Side-chain replacements in a minibinder against a phage head-to-tail stopper

The target was a head-to-tail stopper from Caudoviricetes, the tailed bacteriophages. The site combined a set of strands, bearing both polar and hydrophobic side chains, with neighbouring loops and the N-terminal segment.

Target sequence: MLPSFATQEITVVRPVWTTDARGNRKADYGAGATRVVVPGCSVQPGASPEMVPDGRATVTIRWTVLAPPSVVVEAADAVEYRGRLYKVDGEPLVWDSPTGALDHVALFLIDWK

The binder had 73 residues and three helices.

Starting sequence: SEAERLVRESQRLLRRVAEKVARTGSRKVERILALGQARLNFAQQMLAHPGYIEIGKEMLRHVIAQAKATLAN

All contacts and outcomes described here were computed from predicted structures and their interfaces, not measured. Each trial altered the template, meaning the best design so far, and was compared with it.

1. Binder alanine 34, which lay in helix 2 against target Ala47 and Phe108, was changed to leucine. Predicted binding was essentially unchanged, and the template was kept. Leucine retained Ala47 and reached target Met51 and Ile61 in place of Phe108, apparently an even trade of hydrophobic contacts.

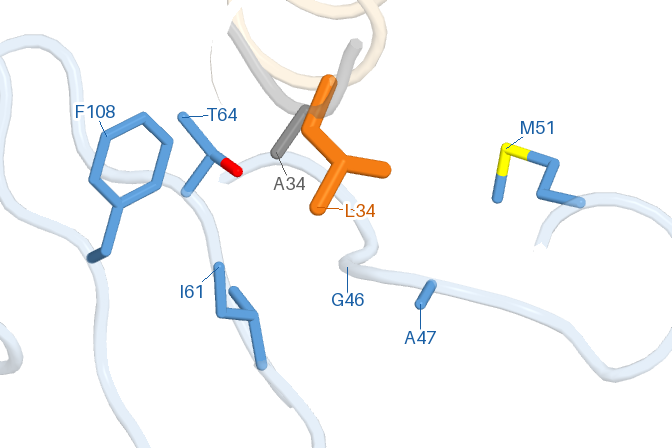
Alanine 34 to leucine, with the old side chain gray, the new one orange and target residues, including Ala47, Met51, Ile61 and Phe108, blue. Only one of the repeated predictions is pictured each time, with dashes for its possible hydrogen bonds; a bond that most other predictions lack is treated as absent in the text.

2. The replacement was phenylalanine 42 to alanine, in helix 2. The ring had nestled among target Leu2, Pro3, Phe5, Ala6, Ser42 and Leu66. The variant was a poorer predicted binder and was dropped. Its pose was uncertain, but a methyl group probably could not fill the space between the target's N-terminal segment and strands.

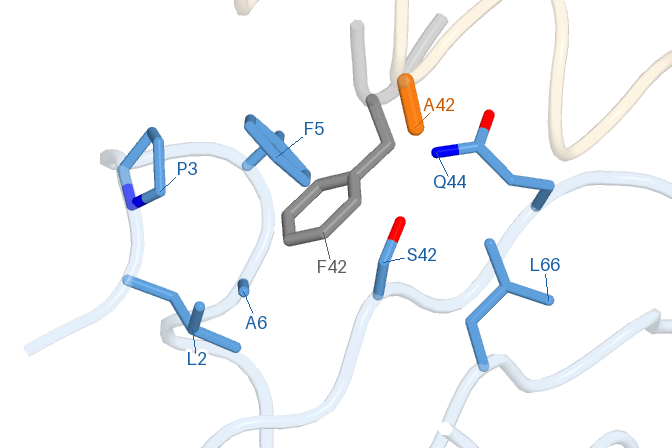
Phenylalanine 42 to alanine, with target Leu2, Pro3, Phe5 and Leu66.

3. This trial paired arginine 27 to leucine with phenylalanine 42 to valine. Arginine had touched target Val59 and formed a salt bridge with Asp89, while phenylalanine occupied the N-terminal pocket. Expected affinity stayed about level, and neither was kept. Leucine still met target Val59, and valine touched only Leu66. The contacts did not explain why these losses cost so little.

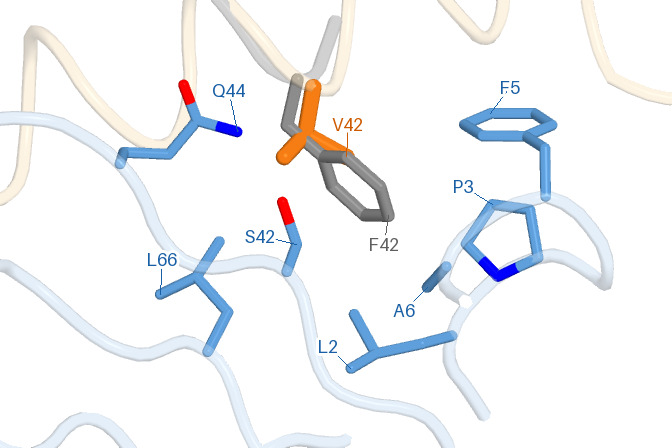
Phenylalanine 42 to valine, with target Pro3, Phe5, Ser42 and Leu66.

4. Alanine 18 to phenylalanine, in helix 1, accompanied asparagine 41 to glutamine, in helix 2. Alanine had touched target Met51, and asparagine had hydrogen-bonded to target Gln44. The result was a comparable predicted binder, so the template stood. The ring met both Met51 and Val52, while glutamine rested against Gln44 without the bond. Small gains and losses may have cancelled.

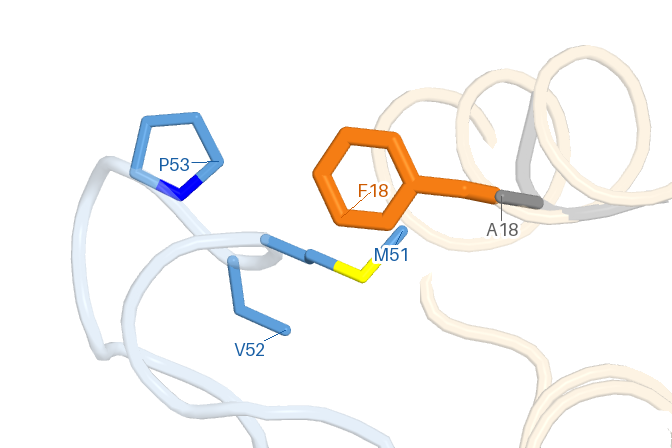
Alanine 18 to phenylalanine, with target Met51, Val52 and Pro53.

5. Helix 2 received glutamate 30 to glutamine and arginine 39 to glutamine. Glutamate had only grazed target Ala47, Val59, Thr60 and Ile61; arginine had leaned on target Trp95 and hydrogen-bonded to His104. Predicted binding was greatly improved, and this design became the template. Binder Gln30 bonded to the backbone of target Val59, and binder Gln39 preserved the His104 bond. Unlike a charged glutamate, an amide can donate a hydrogen bond to a backbone carbonyl. That may have helped, although the trial could not apportion credit between the replacements.

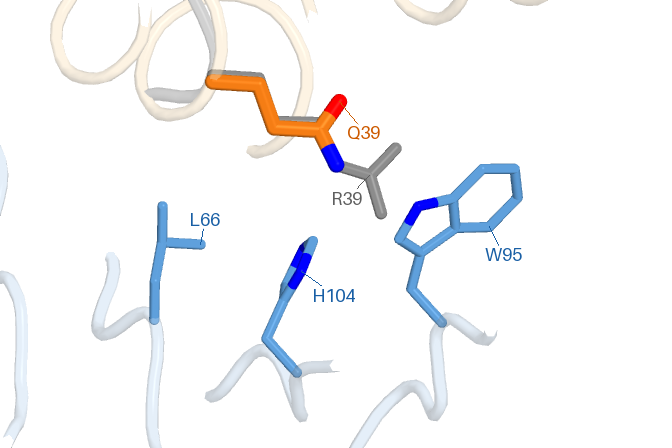
Arginine 39 to glutamine, with target Leu66, Trp95 and His104.

6. Alanine 18 to glutamine was combined with arginine 31 to methionine. Alanine had brushed target Glu50, while arginine, in helix 2, lay against target Phe108 and formed a salt bridge with Asp89. The pair was predicted to diminish binding and was set aside. Glutamine found no lasting partner, and methionine retained only Phe108. Loss of the charge pair was a plausible cause, though it was not tested separately.

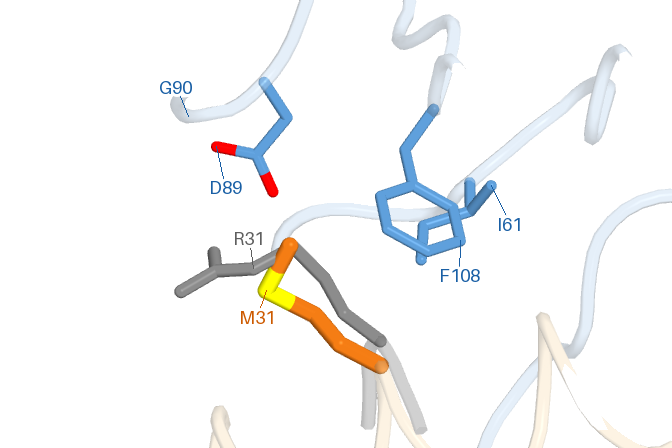
Arginine 31 to methionine, with target Asp89, Gly90 and Phe108.

7. The replacements were arginine 23 to proline, at a helix 1 position without stable target contact, and histidine 62 to arginine, where helix 3 met target Trp95. Predicted binding hardly moved, and the template was retained. Proline likewise stayed clear of the target. The new arginine touched Trp95 and Ser97, a gain perhaps offset by binder Glu58 parting from target Leu102.

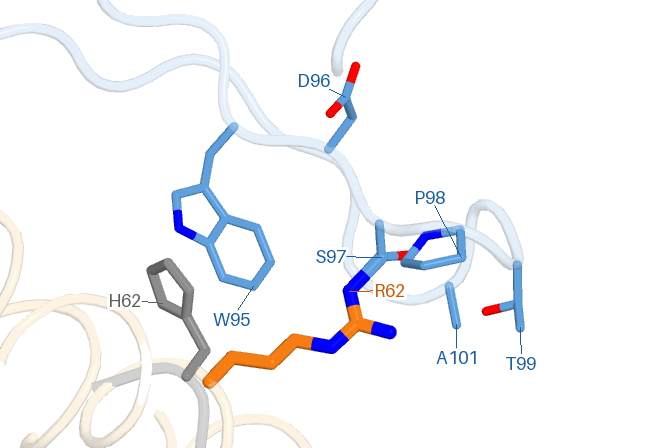
Histidine 62 to arginine, with target Trp95, Ser97 and Pro98.

8. Binder alanine 22, in helix 1 and in marginal contact with target Met51, Val52 and Pro53, was changed to arginine. This was expected to leave affinity much the same and was not carried forward. Arginine settled against Met51, but this peripheral contact seemed to add little.

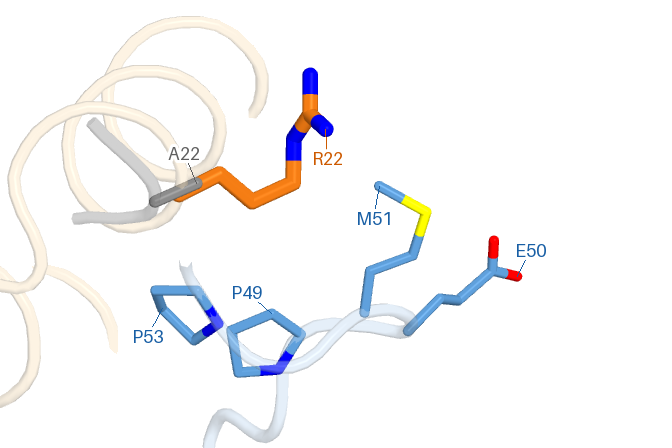
Alanine 22 to arginine, with target Glu50, Met51 and Pro53.

9. Binder glutamine 39, the hydrogen-bond partner of target His104, was changed to phenylalanine. The replacement was expected to reduce affinity, so glutamine stayed. The ring touched target Leu66, Trp95 and His104 but could not make the bond. Broader hydrophobic contact apparently did not compensate for a compact, well-placed polar group.

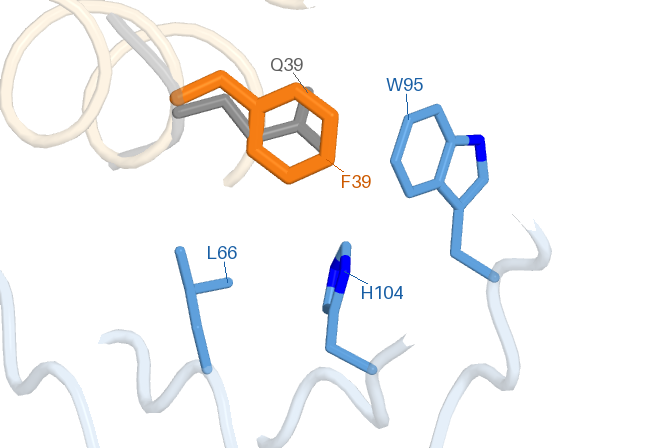
Glutamine 39 to phenylalanine, with target Leu66, Trp95 and His104.

10. Leucine 35 to alanine shortened a helix 2 side chain that rested on target Phe108. The variant was a better predicted binder and became the template. Alanine still touched Phe108, and binder Gln39 now reached target Leu66. The smaller residue may have let the helix sit more comfortably against the strands.

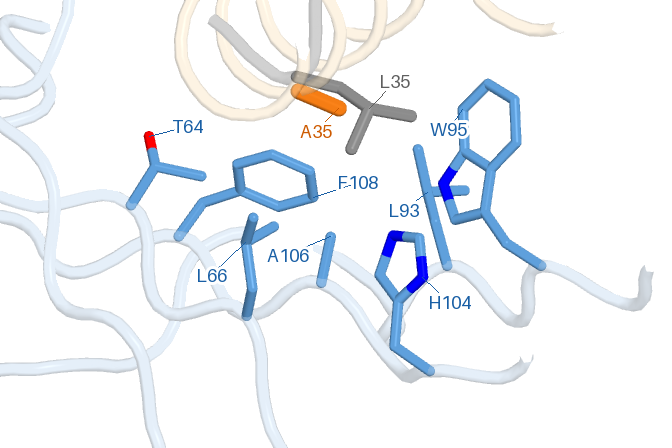
Leucine 35 to alanine, with target Leu66, Trp95, Ala106 and Phe108.

11. Helix 3 received isoleucine 55 to histidine and histidine 62 to methionine. The old residues had, respectively, contacted target Leu102 and skimmed target Trp95. Together the replacements were predicted to boost binding, and both entered the template. Binder His55 kept the Leu102 contact, while methionine lay along target Trp95, Ser97 and Pro98. Binder Glu58 also gained a hydrogen bond to Ser97 and contact with Pro98. Flexible, nonpolar methionine plausibly suited the tryptophan and proline rings, but neither replacement was tried alone.

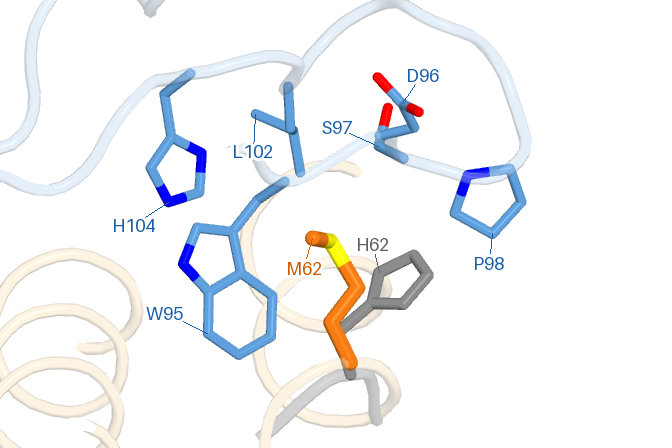
Histidine 62 to methionine, with target Trp95, Ser97 and Pro98.

12. Glutamine 30 to glycine came with alanine 38 to glutamate. Glutamine had bonded to the target's Val59 backbone and touched Ile61; alanine had faced target Gln44, Thr64 and Leu66. Predicted binding was sharply reduced, and both were discarded. Glycine lost the bond and scarcely reached Ile61, whereas glutamate kept alanine's neighbours and hydrogen-bonded to target Ser42. The missing backbone bond, a helix loosened by glycine and a partly buried charge could each have contributed.

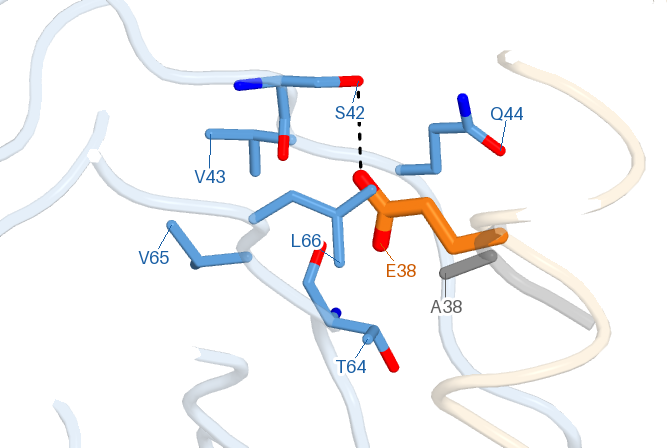
Alanine 38 to glutamate, with target Ser42, Gln44, Thor64 and Leu66.

13. Binder phenylalanine 42, still seated between the target's N-terminal residues and strands, was changed to arginine. This gave a poorer predicted binder, and the template stood. Arginine touched only target Phe5 and Leu66, and binder Tyr52 lost its hydrogen bonding to target Ser4. A charged group was probably ill suited to this largely hydrophobic pocket.

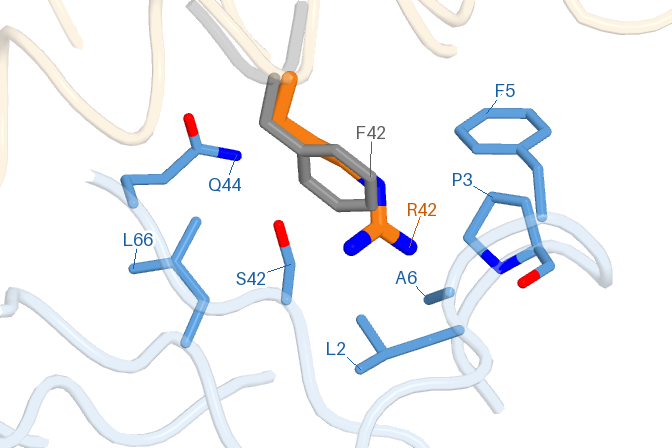
Phenylalanine 42 to arginine, with target Pro3, Phe5, Ser42 and Leu66.

14. Alanine 22 to arginine was paired with phenylalanine 42 to leucine. Alanine had lightly touched target Met51, Val52 and Pro53, and phenylalanine had filled the N-terminal pocket. Predicted affinity was similar, and neither was adopted. Arginine formed a salt bridge with target Glu50, while leucine held target Pro3, Phe5, Ser42 and Leu66. Since the arginine had been neutral on an earlier template, leucine seemed a reasonable substitute for the ring.

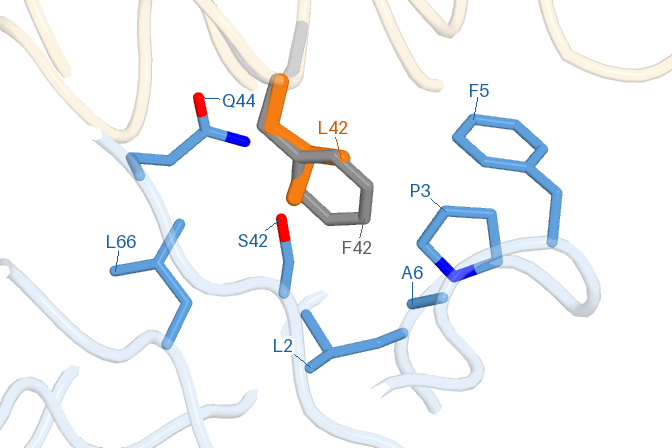
Phenylalanine 42 to leucine, with target Pro3, Phe5, Ser42 and Leu66.

15. Histidine 49 to tyrosine altered a binder loop residue lying against target Phe5. Predicted binding was effectively unchanged, and histidine remained. Tyrosine made the same contact, although binder Tyr52 lost its bond to the target's Ser4 backbone. Either ring appeared adequate beside Phe5.

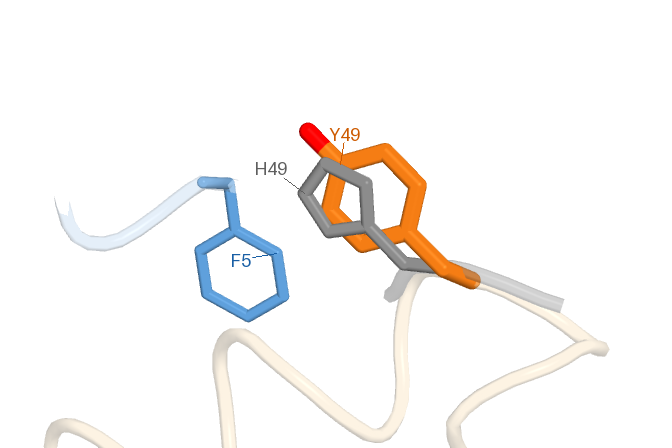
Histidine 49 to tyrosine, with target Phe5.

16. This trial combined glutamine 30 to methionine with glutamine 39 to valine. The amides had hydrogen-bonded to the target's Val59 backbone and His104, respectively. The combination was expected to reduce affinity and was not kept. Methionine shifted to target Ala47, and valine touched target Leu66 and Trp95. Neither side chain could supply the former hydrogen bonds, a likely reason for the decline, though their separate shares were unknown.

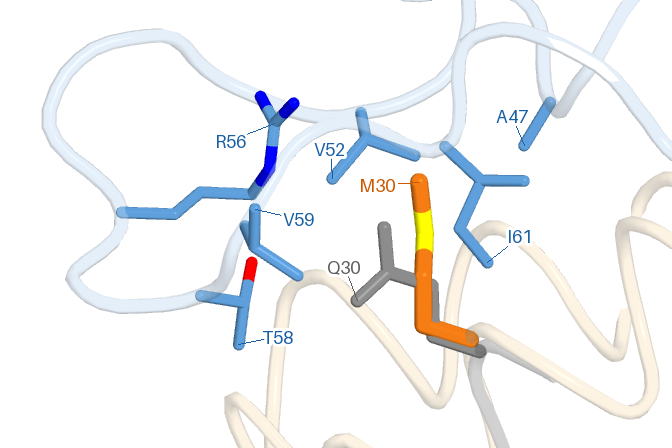
Glutamine 30 to methionine, with target Ala47, Val59 and Ile61.

17. Alanine 34 to histidine accompanied glutamate 58 to tyrosine. Alanine had touched target Phe108; glutamate, in helix 3, had hydrogen-bonded to target Ser97 and Thr99 and lain against Pro98 and Leu102. The variant was a roughly equal predicted binder, leaving the template in place. Histidine added target Ala47 and Ile61, and tyrosine still bonded to Ser97 and Thr99. Binder Ala35 and Gln66 lost contact with target Trp95, possibly balancing any gain.

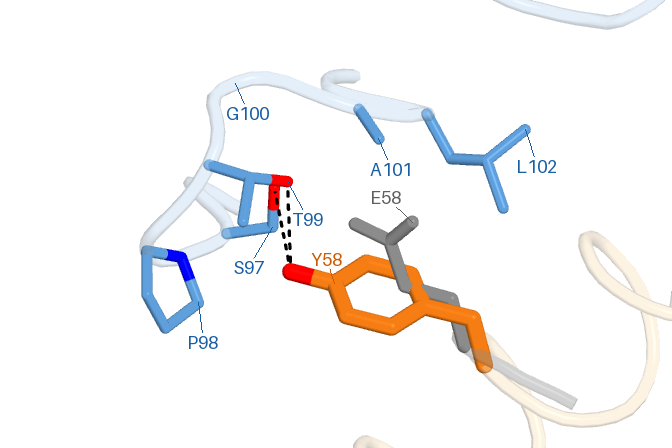
Glutamate 58 to tyrosine, with target Ser97, Pro98, Thr99 and Ala101.

The best design overall was the template from trial 11, a far better predicted binder than the start, with a confidently modelled interface. It carried glutamate 30 to glutamine, leucine 35 to alanine, arginine 39 to glutamine, isoleucine 55 to histidine and histidine 62 to methionine.

Final sequence: SEAERLVRESQRLLRRVAEKVARTGSRKVQRILAAGQAQLNFAQQMLAHPGYIEHGKEMLRMVIAQAKATLAN

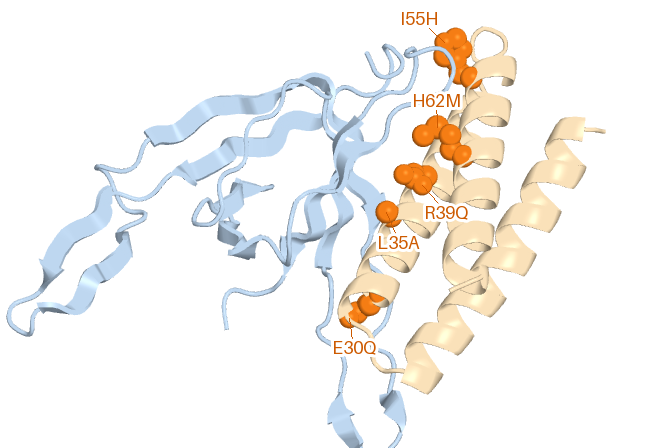
The whole final complex, with the target pale blue, the binder pale orange and side chains that differ from the start as orange spheres.

The predictions favored a binder that laid helix 2 across the target's strands, with glutamines at positions 30 and 39 hydrogen-bonding to the target's Val59 backbone and His104. Between them, alanine was preferred to leucine at position 35. The best design also kept alanine at 38 and an arginine at 31 paired with target Asp89, although the evidence for positions 30, 31 and 38 came only from paired replacements. Position 42 called for a hydrophobic side chain larger than alanine: phenylalanine served, and leucine and valine were tolerated in combinations.

Beyond helix 2, the favored design set binder His49 and Tyr52 against target Phe5, and its jointly introduced His55 and Met62 against the target stretch from Trp95 to Leu102. Larger residues at binder positions 18, 22 and 34 brought no predicted benefit. The predictions argued against alanine or arginine at 42, phenylalanine at 39, and combinations that removed the glutamine hydrogen bonds, gave up the salt bridge at 31 or put glutamate at 38.